Scientist: The starting design is a 63-residue minibinder against the reductase component of p-hydroxyphenylacetate 3-hydroxylase from Nitrososphaerota.

Target: MDDGLRDLTARQEGLKAFMRLYPQGVTVVTTWVGDRAYGMTVSSFTSVSMNPPLVLIAIDRSANSYKAFTEAQMFAIHILSSSQALLSEIFAGRQKNHDKFKDVNYKEGPEKVPLLNDTLAYLVCRRYRIYEAGDHDLIICEVLDVVIKNPDLKPLIYRNRAYTTVAS

Starting binder: QNFFFENPTIELDKPTYDEELRKGREALESARRDGDDDPEYLGQIRAFIARVEEGAARAAARQ

Backbone model:
Amino acid sequence: MDDGLRDLTARQEGLKAFMRLYPQGVTVVTTWVGDRAYGMTVSSFTSVSMNPPLVLIAIDRSANSYKAFTEAQMFAIHILSSSQALLSEIFAGRQKNHDKFKDVNYKEGPEKVPLLNDTLAYLVCRRYRIYEAGDHDLIICEVLDVVIKNPDLKPLIYRNRAYTTVAS
Amino acid sequence: QNFFFENPTIELDKPTYDEELRKGREALESARRDGDDDPEYLGQIRAFIARVEEGAARAAARQ
Repeated sequence: MDDGLRDLTARQEGLKAFMRLYPQGVTVVTTWVGDRAYGMTVSSFTSVSMNPPLVLIAIDRSANSYKAFTEAQMFAIHILSSSQALLSEIFAGRQKNHDKFKDVNYKEGPEKVPLLNDTLAYLVCRRYRIYEAGDHDLIICEVLDVVIKNPDLKPLIYRNRAYTTVAS
Repeated sequence: QNFFFENPTIELDKPTYDEELRKGREALESARRDGDDDPEYLGQIRAFIARVEEGAARAAARQ
């Protein structure tokens, strides 16, 4: 009997348990909308296409910055190193009055997106399409530029309710 | 914000624990200097520091 026959709550708990086993790289996605910088920790990130070069992020519709991310035209997506767990926590939080960029080193890029320092790499991309998918939106982005910064650093990994990294 | 992030533990190495503790303590000091009293932010940073300390203790106990 497959899991499609279980009630919704059981299927949701099963999905959580399943996803805890699946290691995910940790990214921070940044953008600029109006006069403000926005950033969000995202592990729901994947490559989609090579022609054109597309990537995807999934954004929770209940996130504080949801509106900014659906209005944004340009993004930077950063692969965090194992030494950037605090950075991941800052951009995952629900702060009301704290400027998330006050305590992080960043600079504006040529497309006026925040570029975080000391990451393994980042890419700059342009919104291609948005799809609704349950309680999330899928934002498909076309890759415009890729910068490999510190490819030999170990990546920040989220698995089994823990920040960890890879073996050598 | 990811659906599956749930107050993660920190399972890294000693140089990384030391670096993350330094960063967390500096963030609290910076907030105090600037009068940033957002309870969500301060609570988050303190909880992060505690999780790093707990991770370091677990790592030390295995030696």

How does it sit?

Colleague: Its N-terminal loop lays F3, F4 and F5 against the target, then runs alongside target residues R161 to T165, pairing backbone to backbone through T9 and E11. Its two helices cover the target from S83 to I90, and their connecting loop reaches target N97 and H98. All the structures and outcomes here are computed, and none is measured.

Scientist: What does T9E do in the binder's N-terminal loop?

Colleague: It is predicted to be neutral. Threonine's backbone hydrogen bonds with target R161 and Y163 give way to a glutamate salt bridge with target R159 and a hydrogen bond to T164. The exchange seems to balance out, and the starting design remains the parent.

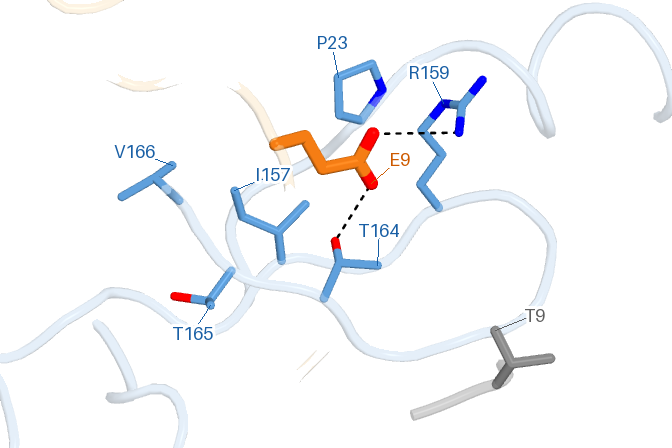
T9E near target R159 and T164, with the old binder overlaid on the new pose, the old side chain gray, the new one orange and target residues blue. Dashes in these pictures mark polar contacts in a single prediction; the text counts only contacts that most of the models share.

Scientist: And P8E, next door?

Colleague: That is predicted to be strongly deleterious. Proline rests against target Y158, A162 and Y163, whereas the mutant cannot be placed reliably. A charge probably suits this largely nonpolar patch poorly.

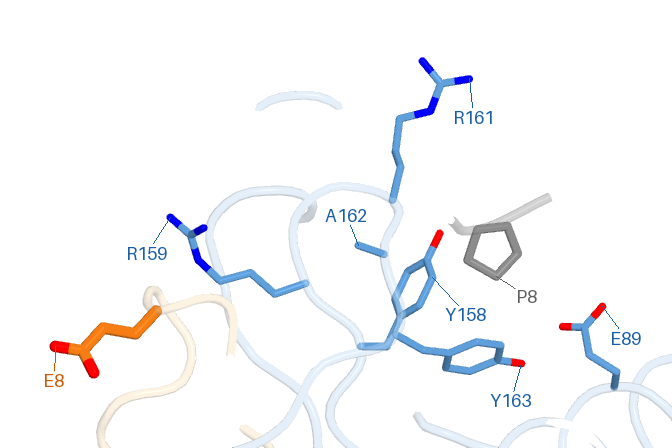
P8E overlaid on the parent's pose, near target Y158, A162 and Y163.

Scientist: What about P8A?

Colleague: The prediction is neutral. Alanine loses target A162 but still touches both tyrosines, so a small nonpolar side chain appears sufficient in this parent. Proline stays.

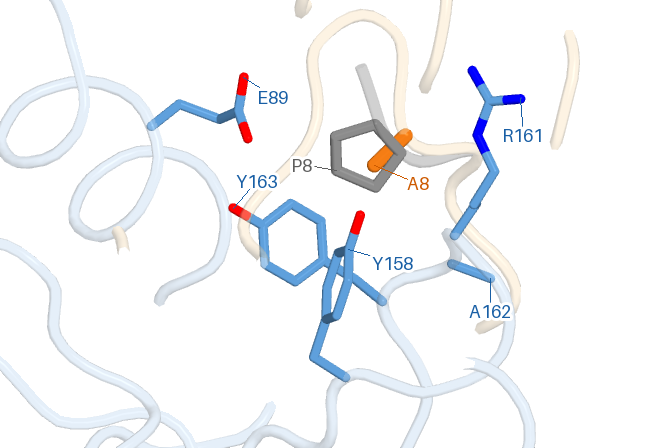
P8A beside target Y158, A162 and Y163.

Scientist: How does E20L fare in the first helix?

Colleague: It is predicted to be beneficial. Glutamate lies against target S83 and A85 and hydrogen-bonds to the backbone from Q84 to L86. Leucine keeps the packing without those bonds. Burying a carboxylate costs it its surrounding water, so a hydrophobic side chain may be the better bargain here. This mutant becomes the parent.

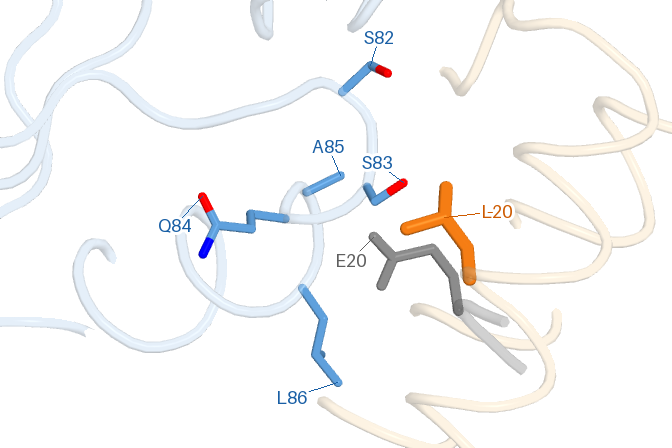
E20L beside target S83, Q84, A85 and L86.

Scientist: What happens with Y41W in the second helix?

Colleague: The edit is predicted to be deleterious. Tyrosine nestles against target I90, Q95 and H98, and tryptophan loses Q95. Binder D38 also loses its hold on target K96 and N97, despite gains elsewhere. The larger ring may unsettle the neighboring loop.

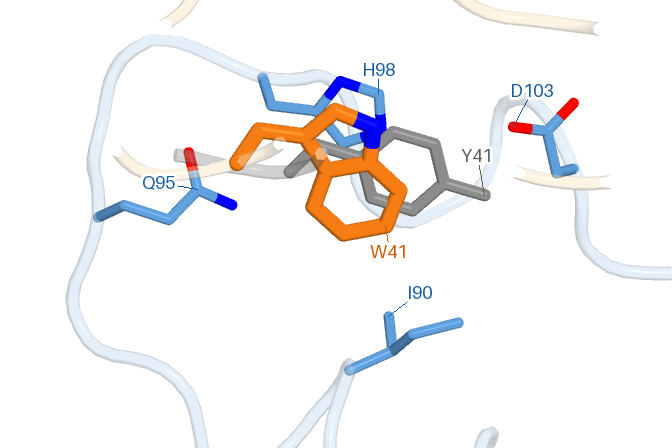
Y41W among target I90, Q95, H98 and D103.

Scientist: And E6L, in the N-terminal loop?

Colleague: Strongly deleterious, by the prediction. In this parent, glutamate forms salt bridges with target R20 and R161, and its backbone bonds to target Y158. The mutant has no dependable placement. Leucine may be a poor neighbor for the arginines, though that is only an inference.

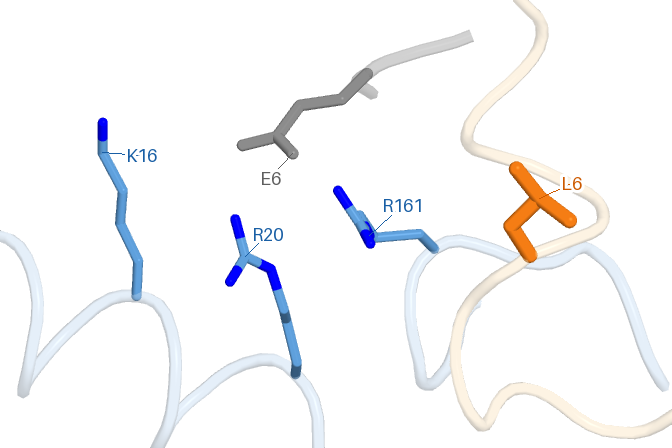
E6L overlaid on the parent's pose, near target K16, R20 and R161.

Scientist: What does Y41F do?

Colleague: It is predicted to be strongly deleterious. Phenylalanine touches the same target residues as tyrosine, I90, Q95 and H98, so the contacts don't explain it. Tyrosine's hydroxyl may suit these partly polar surroundings, but no hydrogen bond from it is evident.

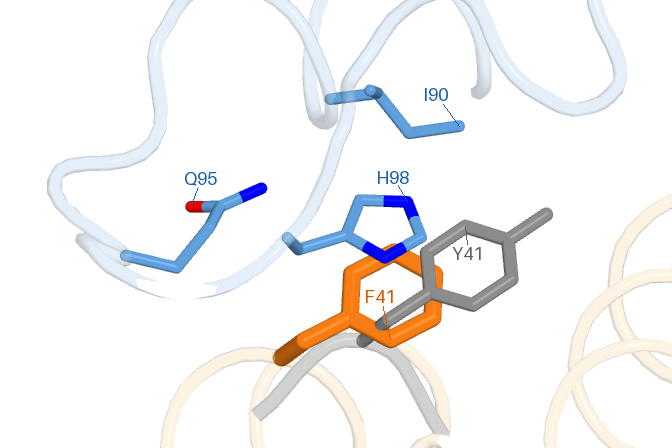
Y41F among target I90, Q95 and H98.

Scientist: How about E11T?

Colleague: A strongly deleterious effect is predicted. The backbone of E11 hydrogen-bonds to target Y163 and T164, while threonine only grazes T164. The binder repositions, and its E6 loses the salt bridge to target R20. A side-chain edit can evidently disturb bonds made by the backbone.

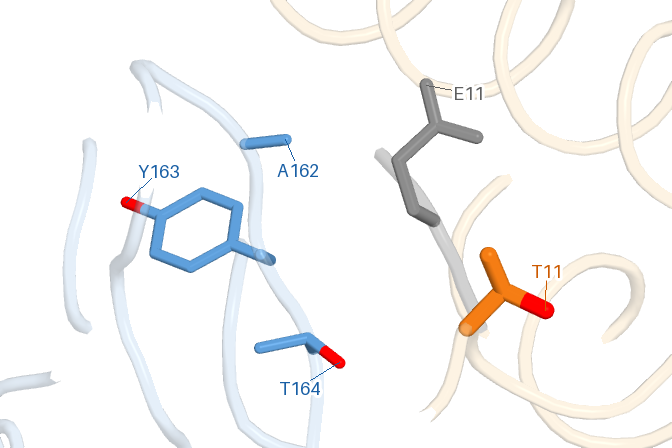
E11T near target A162, Y163 and T164.

Scientist: And E11F at the same position?

Colleague: That too is predicted to be strongly deleterious. The same bonds vanish, and phenylalanine just brushes target T165. Binder I10 now pairs with that residue, suggesting that the loop has slipped out of register. Glutamate seems to support the original alignment better than either replacement.

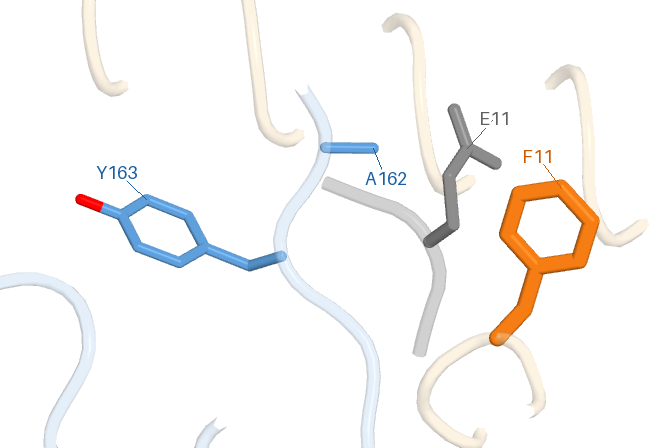
E11F near target A162 and Y163.

Scientist: What comes of K23Q in the first helix?

Colleague: This edit is predicted to be beneficial. Glutamine keeps lysine's hydrogen bond to the backbone of target S83, without the charge. Farther away, binder N2, F3 and F5 gain contact with target H136, L15 and R161 respectively, while binder E6 loses both salt bridges, so those are apparently dispensable. The local contact alone doesn't explain the gain. The parent is now E20L+K23Q.

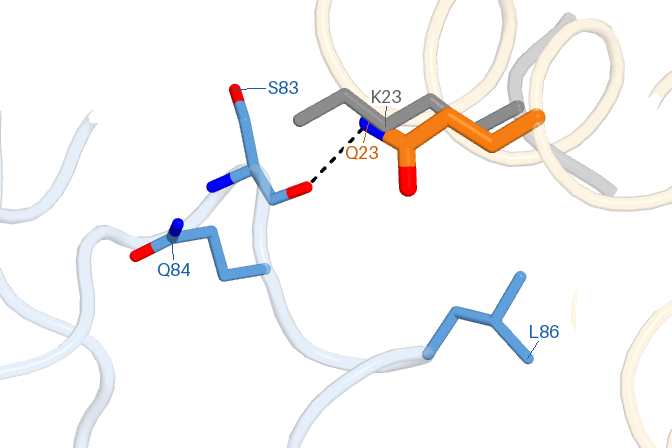
K23Q beside target S83, Q84 and L86.

Scientist: What about Q1M, at the binder's tip?

Colleague: It is predicted to be deleterious. Glutamine hydrogen-bonds to the backbone of target T41, while methionine finds no lasting partner. The binder moves, and its N2 and F3 lose contacts. The amide may help tether the end of the chain.

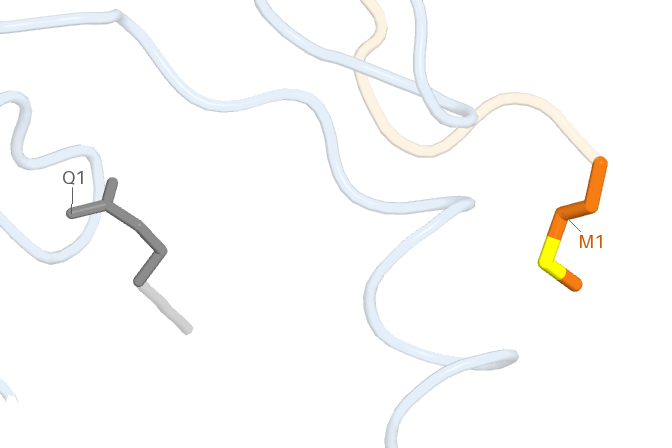
Q1M, with the old binder overlaid on the new pose.

Scientist: How does P8A fare on this parent?

Colleague: Here the prediction is deleterious. Of proline's target partners, alanine keeps only Y163, and the binder settles differently, with its F3 leaving target L15 and M19. Proline's rigid ring may matter more in this loop arrangement. An edit's effect can depend on its background.

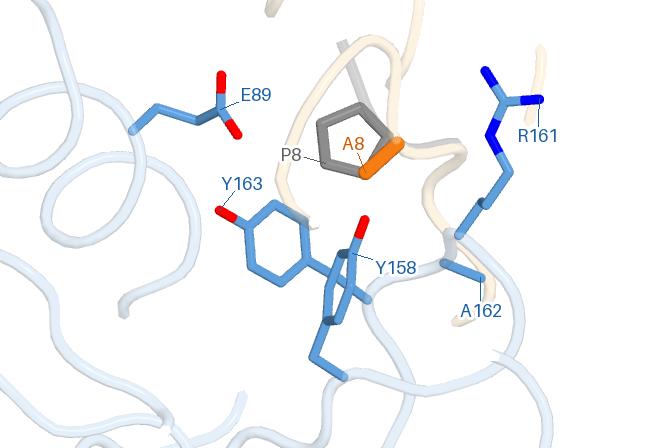
P8A in the E20L+K23Q parent, near target Y158, A162 and Y163.

Scientist: And Q23M?

Colleague: It is predicted to be strongly deleterious, and no trustworthy binding arrangement emerges. Lysine and glutamine can both donate a side-chain hydrogen bond to the backbone of target S83, and methionine cannot. That suggests the position needs a donor.

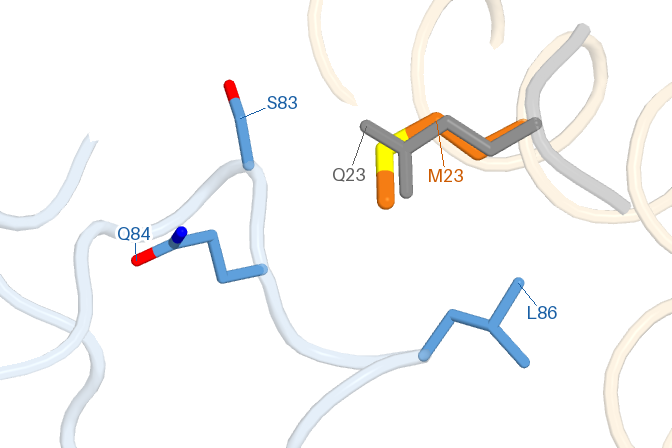
Q23M overlaid on the parent's pose, near target S83, Q84 and L86.

Scientist: What does F5L do in the N-terminal loop?

Colleague: The predicted effect is deleterious. In this parent, F5 lies against target R161 and bonds through its backbone to target Y158. Leucine sustains neither contact. A flat aromatic ring probably offers arginine a better surface than a branched side chain does.

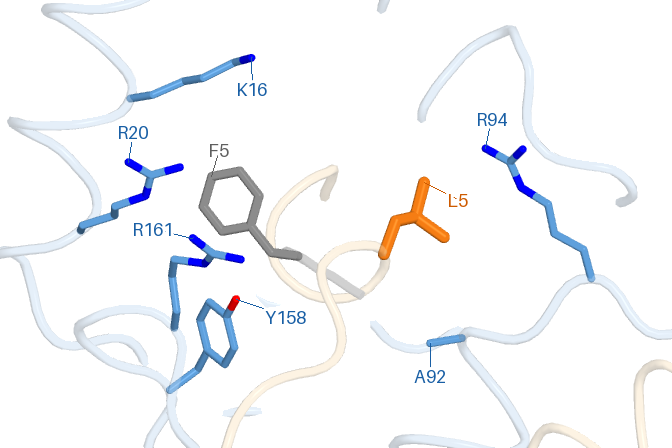
F5L near target K16, R20, Y158 and R161.

Scientist: And L12W, farther along?

Colleague: That is predicted to be strongly deleterious. Leucine touches target T164 and T165, and tryptophan adds S82, A85, L156 and Y163. However, binder E11 loses its backbone pairing with target Y163. The bulky ring may gain its extra surface by prying the neighboring backbone away.

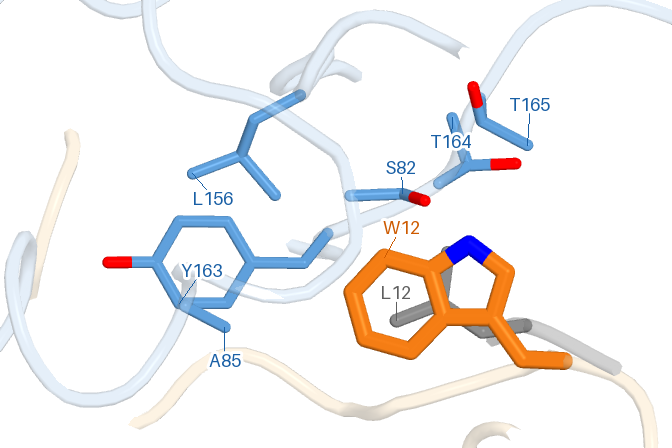
L12W among target S82, A85, L156, Y163, T164 and T165.

Scientist: How about I10M?

Colleague: Neutral is the prediction. Both side chains lean on target Y163, and small gains and losses elsewhere seem to cancel. Either hydrophobic shape appears adequate, and the parent keeps isoleucine.

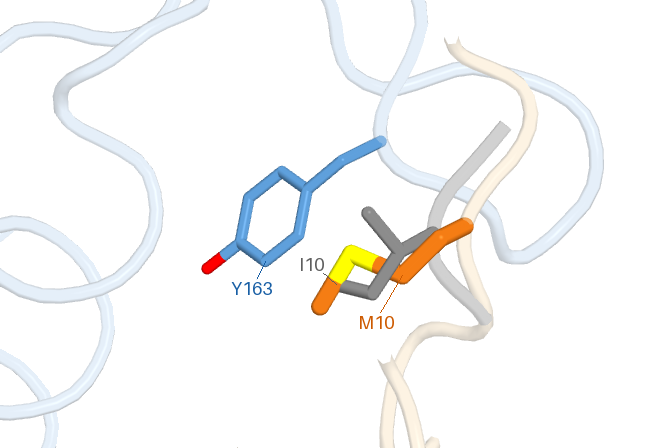
I10M beside target Y163.

Scientist: What happens with F48Y in the second helix?

Colleague: It is predicted to be strongly deleterious. Both rings touch target A85, L86 and E89, although distant binder residues N2, F3 and F5 lose contacts. The added hydroxyl may be costly to bury here, but the local contacts offer no clear explanation.

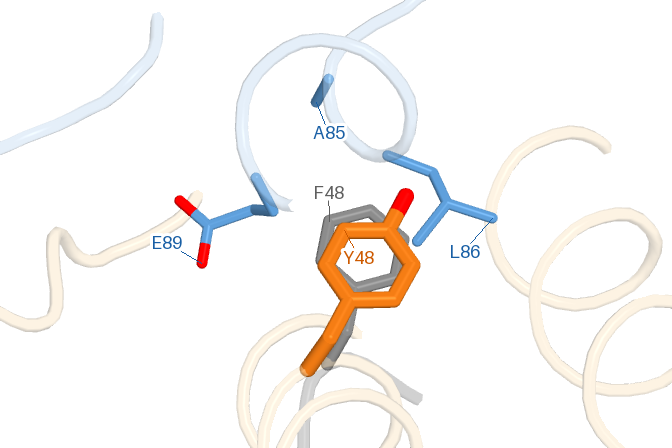
F48Y against target A85, L86 and E89.

Scientist: What about P8H?

Colleague: The mutant is predicted to be deleterious. Histidine leaves proline's site at target Y158, A162 and Y163 and pairs by its backbone with target A167, while binder I10 pairs with target T165. The loop appears to slide, consistent with the site preferring something compact and nonpolar.

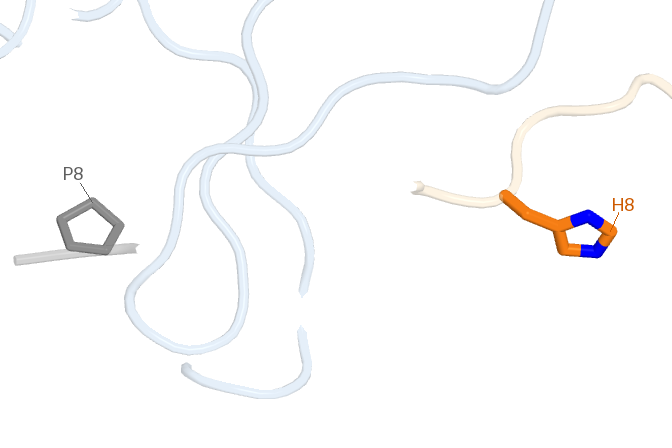
P8H, with the old binder overlaid on the new pose.

Scientist: And D36V, between the helices?

Colleague: It is predicted to be deleterious. Aspartate hydrogen-bonds to target H98, whereas valine only skims target K102. Binder D34 also ends up close to target D103, another negative charge. Both changes could contribute, outweighing a new hydrogen bond from binder Y41 to target D103.

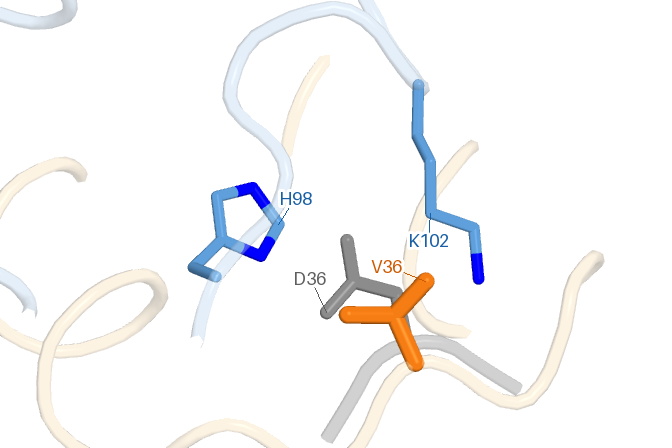
D36V near target H98 and K102.

Scientist: Which design comes out best overall?

Colleague: E20L+K23Q, which is predicted to bind far better than the starting design and has a confidently modelled interface.

Final binder: QNFFFENPTIELDKPTYDELLRQGREALESARRDGDDDPEYLGQIRAFIARVEEGAARAAARQ

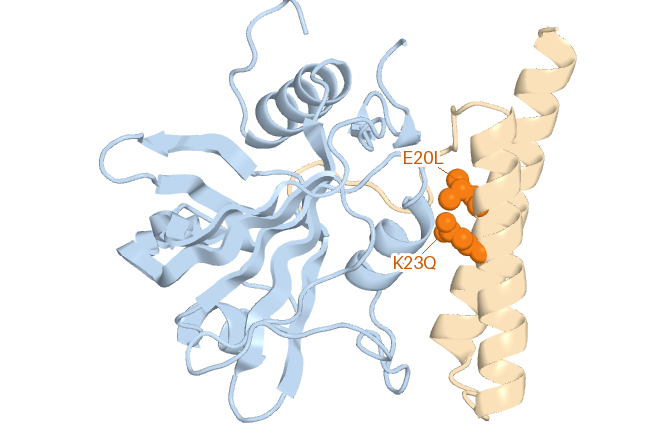
The final complex, with the target pale blue, the binder pale orange and the edited side chains L20 and Q23 as orange spheres.

Scientist: So what does this target want from a binder?

Colleague: The predictions favor an N-terminal loop held in register, with the backbones of binder T9 and E11 paired to target R161 and Y163. Around that pairing, they favor glutamine at binder position 1, phenylalanine at 5, glutamate at 6 and 11, proline at 8 and leucine at 12. Positions 9 and 10 allow some variation. Binder F3 and F4 also supply packing, though neither is tested by an edit.

On the helices, the predictions favor hydrophobic leucine at binder position 20 against target S83 and A85, and an uncharged hydrogen-bond donor at 23 for the target's S83 backbone. They prefer tyrosine at binder position 41 and phenylalanine at 48, and the two are not interchangeable. Between the helices, they favor aspartate at 36 facing target H98.

They disfavor charge or bulk at binder position 8, nonpolar replacements at 1, 6, 23 and 36, and tryptophan at 12 or 41. Extra contact is no reliable gain, especially when it costs the loop its backbone pairing.